A minibinder against a bacterial GNAT family acetyltransferase

The surface covered by this binder, on a bacterial acetyltransferase of the GNAT family, combined helices and loops. Tryptophan and leucine side chains lay among acidic residues, with an arginine to one side. The 87-residue binder met this surface mainly with its third helix, assisted by its first.

Target sequence: MRDFVVSDLRAQPRFLADVADRIWRAWWREDGLPLETLRRGVEQSLVPGVVPTALVAHRGDLFLGTASLIDNDMEQRPLYRPWVAVVWAEAEQRGRGIGAALVETAATVAFAGGVDRVYLCAAPRNAAFYERLGWLRIEADVAGLDIFHLLRPG

Starting binder sequence: MLSKELKEEFKELKEQFLKEVDLLKEGKISKKEAESFFEKAKKLAKKILKEVEDSDDPKSSMNIVDRFLILVYKFKRMIRKIFKNKQ

All structures and binding outcomes described here were computed, and none was measured. Each mutant was made from and compared with the reference, the best design up to that point, which initially was the starting binder.

1. Lys76Asn+Arg77Met was judged a heavy loss for predicted binding. In the third helix, Lys76 had hydrogen-bonded to the backbone of target Asp31, and Arg77 to that of target Trp27. Asn76 only grazed Asp31, while Met77 lay against target Trp28 and Asp31 without a hydrogen bond. Removing positive charge from this acidic edge was probably costly.

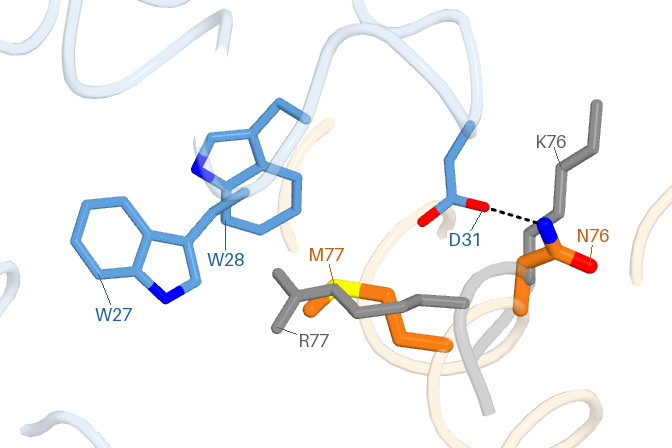
Lys76Asn+Arg77Met beside target Trp27, Trp28 and Asp31, with old side chains gray, new ones orange and target residues blue. These views use one predicted model apiece and draw its polar contacts as dashes; the text follows the consensus of the predictions, so the two can differ.

2. By the model's reckoning, Asp66Glu bound far more weakly than the reference. The longer acid kept the salt bridge to target Arg40 but lost contact with target Thr37, and binder Lys25 lost its hydrogen bond to the backbone of target Asp141. Reach evidently mattered as well as charge.

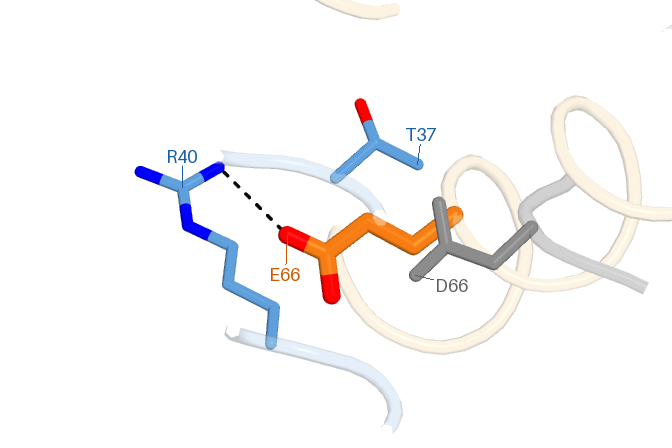
Asp66Glu beside target Thr37 and Arg40.

3. For Ile70Trp+Arg80Ala, the forecast was a large fall in affinity. Ile70 had nestled against target Trp28 and Leu33, and Arg80 had formed salt bridges with target Glu30 and Asp31. The mutant could not be placed reliably, so crowding by tryptophan and loss of charge both remained possible causes.

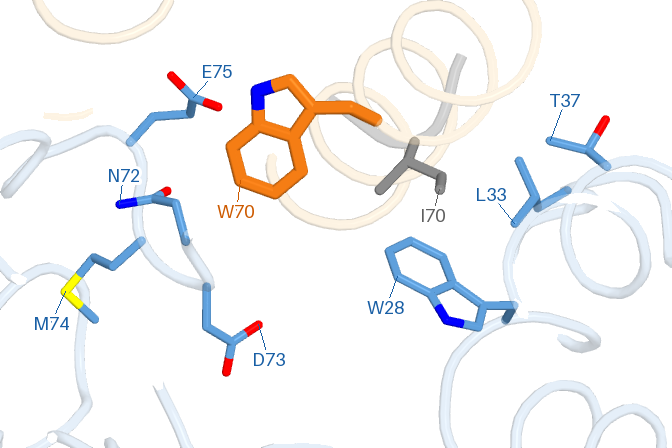
Ile70Trp, overlaid on the earlier pose, near target Trp28, Leu33 and Thr37.

4. With Lys14Tyr, binding would probably be about unchanged. This first-helix lysine had paired with target Glu75, whereas tyrosine found no lasting partner. The Lys25 hydrogen bond and the salt bridge from binder Lys74 to target Asp73 also disappeared, suggesting that these links were dispensable. The reference was kept.

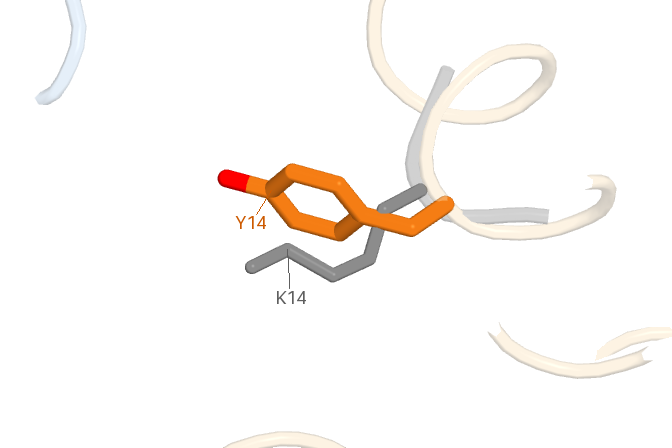
Lys14Tyr, with the old binder overlaid on the new pose and no target residue near enough to draw.

5. Lys76Arg+Arg77Glu counted as a severe setback for modelled binding. The contacts of the original pair with target Trp27, Trp28 and Asp31 gave way to an uncertain pose. Repulsion between Glu77 and target Asp31 was plausible, although the two replacements were not separated.

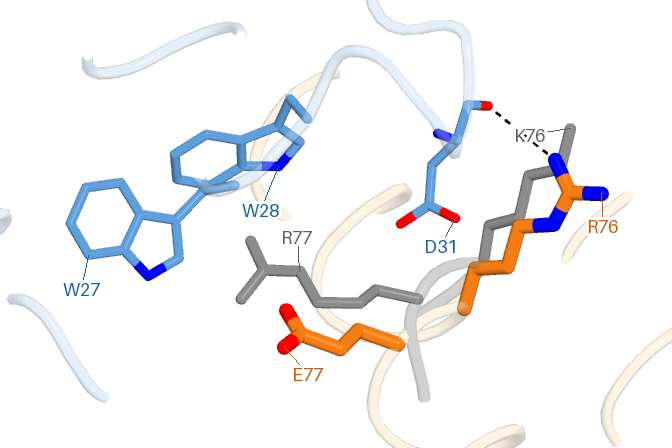
Lys76Arg+Arg77Glu beside target Trp27, Trp28 and Asp31.

6. The model rated Lys74Pro a much weaker binder than the reference. Lys74 had rested on target Trp28 and bonded to both the backbone and carboxylate of target Asp73. No dependable pose emerged with proline, which lacks a backbone amide hydrogen and probably distorted the third helix.

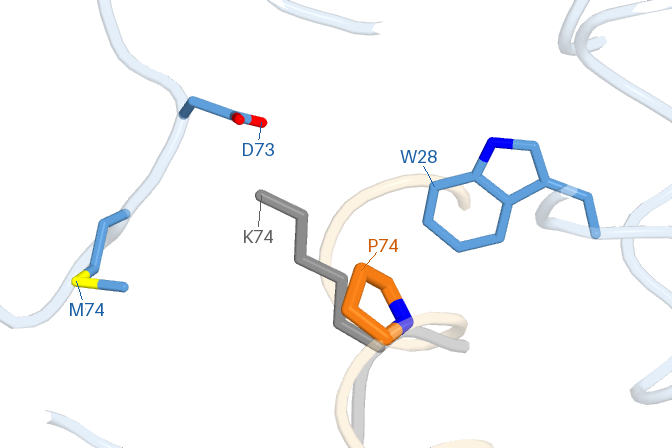
Lys74Pro, overlaid on the earlier pose, near target Trp28, Asp73 and Met74.

7. The reading for Ile48Leu+Asn63Ile was a probable gain in affinity. Position 48, in the second helix, had no sustained target contact before or after. Asn63 had none either, but Ile63 packed against target Gln44. This added nonpolar contact was the likelier explanation, though it was not tested alone. Despite losing the Lys25 hydrogen bond and some packing on target Asp31, the mutant became the reference.

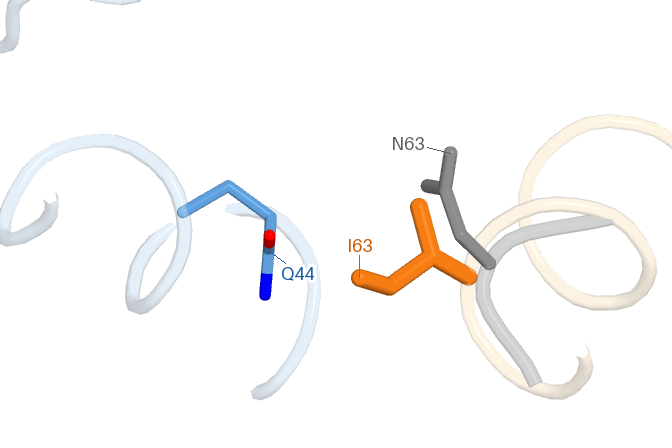
Asn63Ile beside target Gln44.

8. Were Asp66Val+Leu71Ala introduced, binding would probably be badly compromised. Valine gave up the salt bridge to target Arg40 and only brushed target Thr37 and Gly41, while alanine fell short of target Glu75, which Leu71 had touched. A new pairing of binder Glu53 with Arg40 apparently could not compensate.

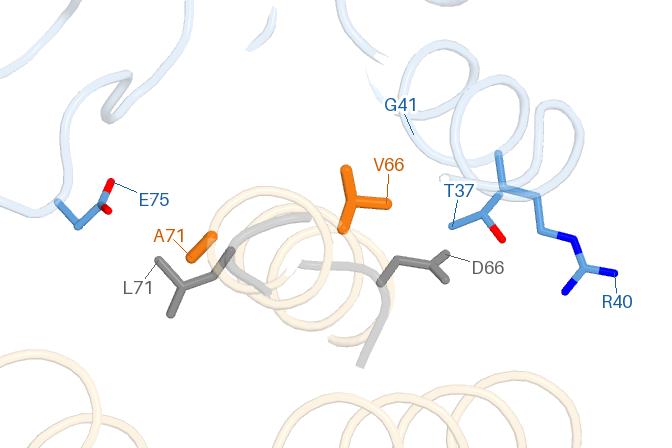
Asp66Val+Leu71Ala with target Thr37, Arg40, Gly41 and Glu75.

9. Leu69Ile+Arg80Lys was judged a loss for predicted binding. Ile69 kept contact with target Thr37 but not Leu33. Lys80 paired with target Asp31 alone, whereas arginine, with its broad guanidinium group, had also engaged Glu30. Binder Lys74 lost its backbone hydrogen bond too, and this mutant could not apportion the cost.

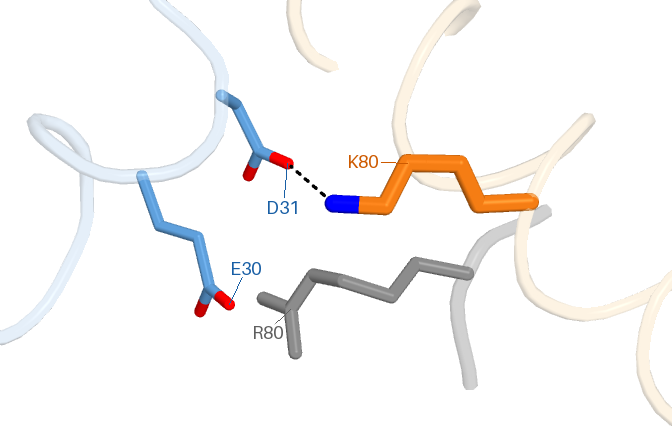
Arg80Lys beside target Glu30 and Asp31.

10. By the model's estimate, Arg77Lys bound about as well as the reference. Lysine preserved the hydrogen bond to the backbone of target Trp27 and the contact with Trp28, trading packing on Trp27 for a salt bridge with Asp31. Either long, positive side chain seemed to serve, and Arg77 was retained.

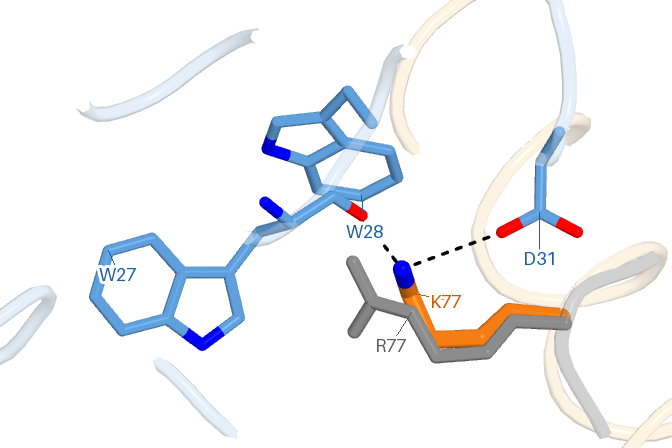
Arg77Lys beside target Trp27, Trp28 and Asp31.

11. For Asp66Tyr+Leu71Phe, the expectation was a steep drop in affinity. Tyr66 touched target Thr37 and Arg40 but offered the arginine a neutral hydrogen bond in place of a salt bridge. Phe71 still met target Glu75. New salt bridges elsewhere, including binder Arg67 with target Asp71, apparently did not offset the lost charge or added bulk.

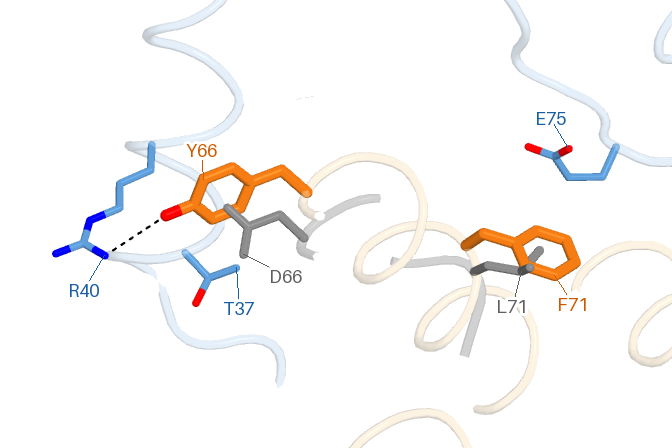
Asp66Tyr+Leu71Phe with target Thr37, Arg40 and Glu75.

12. With Tyr73Leu+Lys76Met, binding would probably be greatly impaired. The ring of binder Tyr73 had spanned target Trp28, Asp31, Gly32 and Leu33, beside the backbone hydrogen bond made by Lys76. Leucine offers less surface and methionine no comparable donor, but the pose was too uncertain to show which mattered.

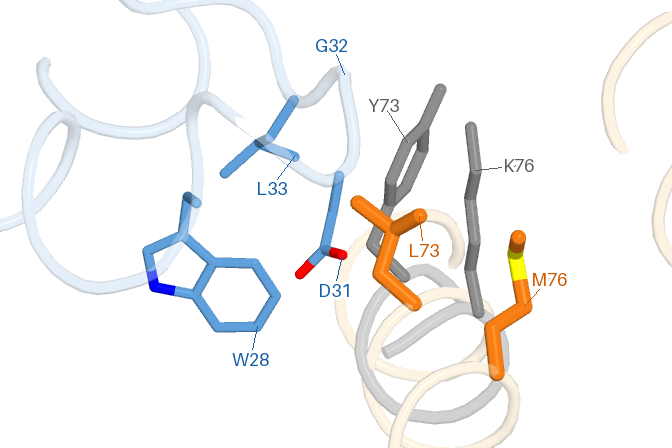
Tyr73Leu+Lys76Met beside target Trp28, Asp31, Gly32 and Leu33.

13. Met62Tyr+Lys74Ile counted as a major loss for computed binding. Tyr62 lay against target Arg40, as methionine had. Ile74 kept contact with target Trp28 but could form no polar bonds to Asp73. Binder Leu71 and Arg80 also parted from target Glu75 and Glu30, respectively, while new contacts appeared around target Gly32 and Pro34, suggesting an unfavorable shift of the helix.

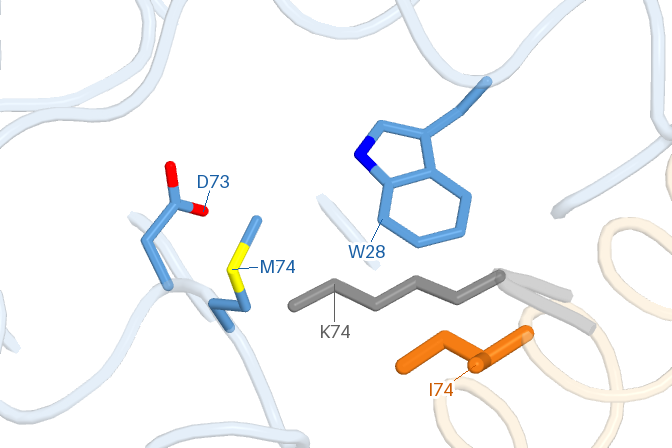
Lys74Ile beside target Trp28, Asp73 and Met74.

14. The model rated Met62Gln a stronger binder than the reference. Both side chains packed against target Arg40, and binder Arg77 regained contact with target Asp31. A polar amide of similar length may have suited the charged neighbor better, though the contacts did not establish this. Gln62 was carried forward.

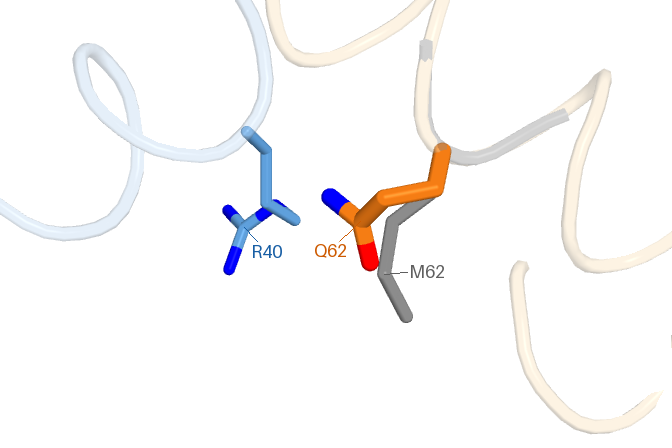
Met62Gln beside target Arg40.

15. The reading for Arg77Leu+Arg80His was a probable large loss of affinity. Leu77 retained only its contact with target Trp28, and His80 scarcely reached target Asp31, leaving no salt bridges from that position. Binder Lys76 also lost its backbone hydrogen bond. Again, the acidic edge seemed to need long, positive side chains.

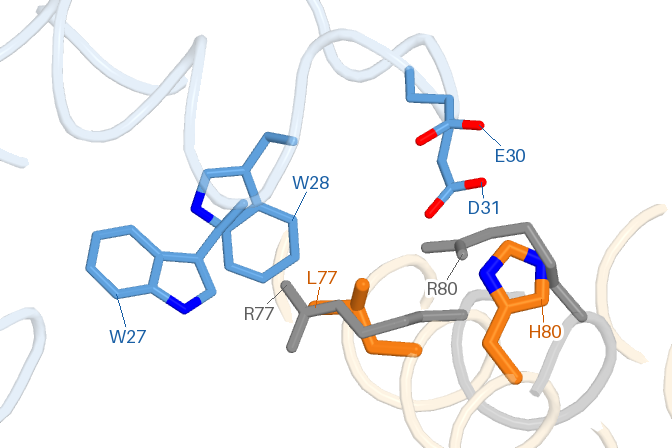
Arg77Leu+Arg80His beside target Trp27, Trp28, Glu30 and Asp31.

16. Were Gln62Ser+Leu69Phe introduced, binding would probably be weakened. The short serine no longer reached target Arg40, while Phe69 touched target Thr37 just as leucine had. The lost contact offered the simpler explanation, although a cost from the larger ring could not be excluded.

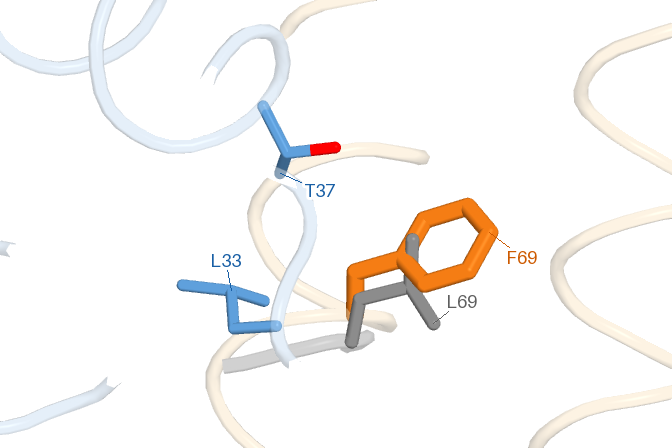
Leu69Phe beside target Leu33 and Thr37.

17. Ser3Thr+Leu69Ile was judged a gain for predicted binding. Position 3, in the first helix, stayed clear of the target. Ile69 kept the contact with target Thr37, and binder Tyr73 extended its packing to target Pro34, perhaps through a subtle repositioning. Neither replacement was isolated, but the result pointed toward Arg80Lys as the liability in mutant 9. Both replacements were kept.

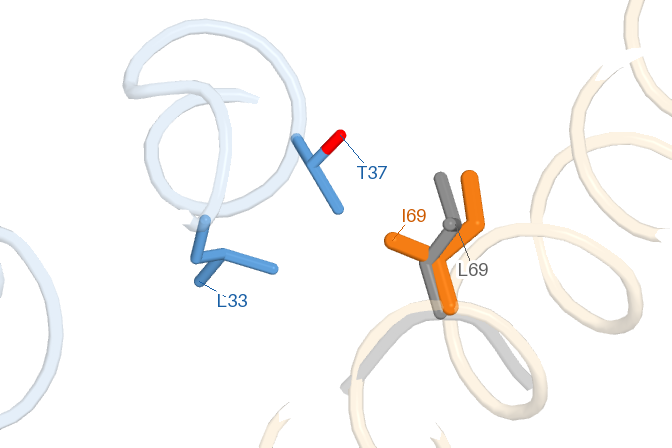
Leu69Ile beside target Leu33 and Thr37.

The best design overall carried Ser3Thr+Ile48Leu+Met62Gln+Asn63Ile+Leu69Ile. It was predicted to bind far better than the starting binder, with a confidently modelled interface.

Final binder sequence: MLTKELKEEFKELKEQFLKEVDLLKEGKISKKEAESFFEKAKKLAKKLLKEVEDSDDPKSSQIIVDRFIILVYKFKRMIRKIFKNKQ

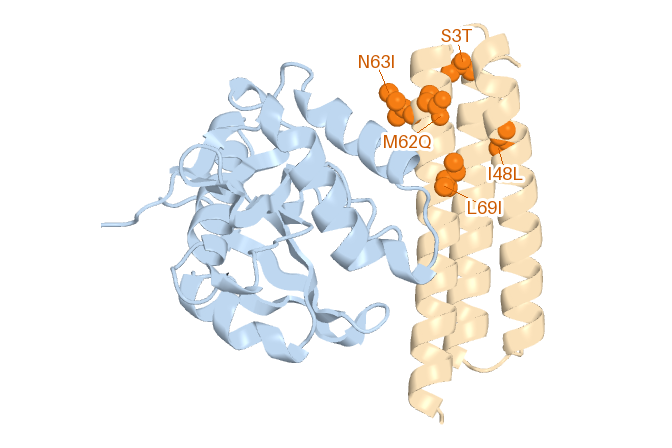
The final complex, with the target pale blue, the binder pale orange and side chains differing from the start as orange spheres.

The predictions favored an unbroken third helix with nonpolar packing at its center and complementary charges on either side. Binder Ile70 and Tyr73 covered target Trp28 and Leu33, and Lys74 also rested on Trp28. The acidic edge at target Glu30 and Asp31 was best met by Lys76, arginine or lysine at 77, and Arg80, although much of this evidence came from paired replacements.

Around target Arg40, the predictions favored the short acid Asp66 and the longer, polar Gln62, flanked by Ile63 against target Gln44 and an aliphatic residue at 69 against target Thr37. Binder Leu18 and Leu71 packed on target Glu75, while the salt bridge from Lys14 appeared optional. The changes to avoid, on these predictions, were proline within the binding helix, any of the tested departures from Asp66, loss of positive charge at the acidic edge, and, less certainly, added bulk at 70 or a smaller side chain at 62 or 73.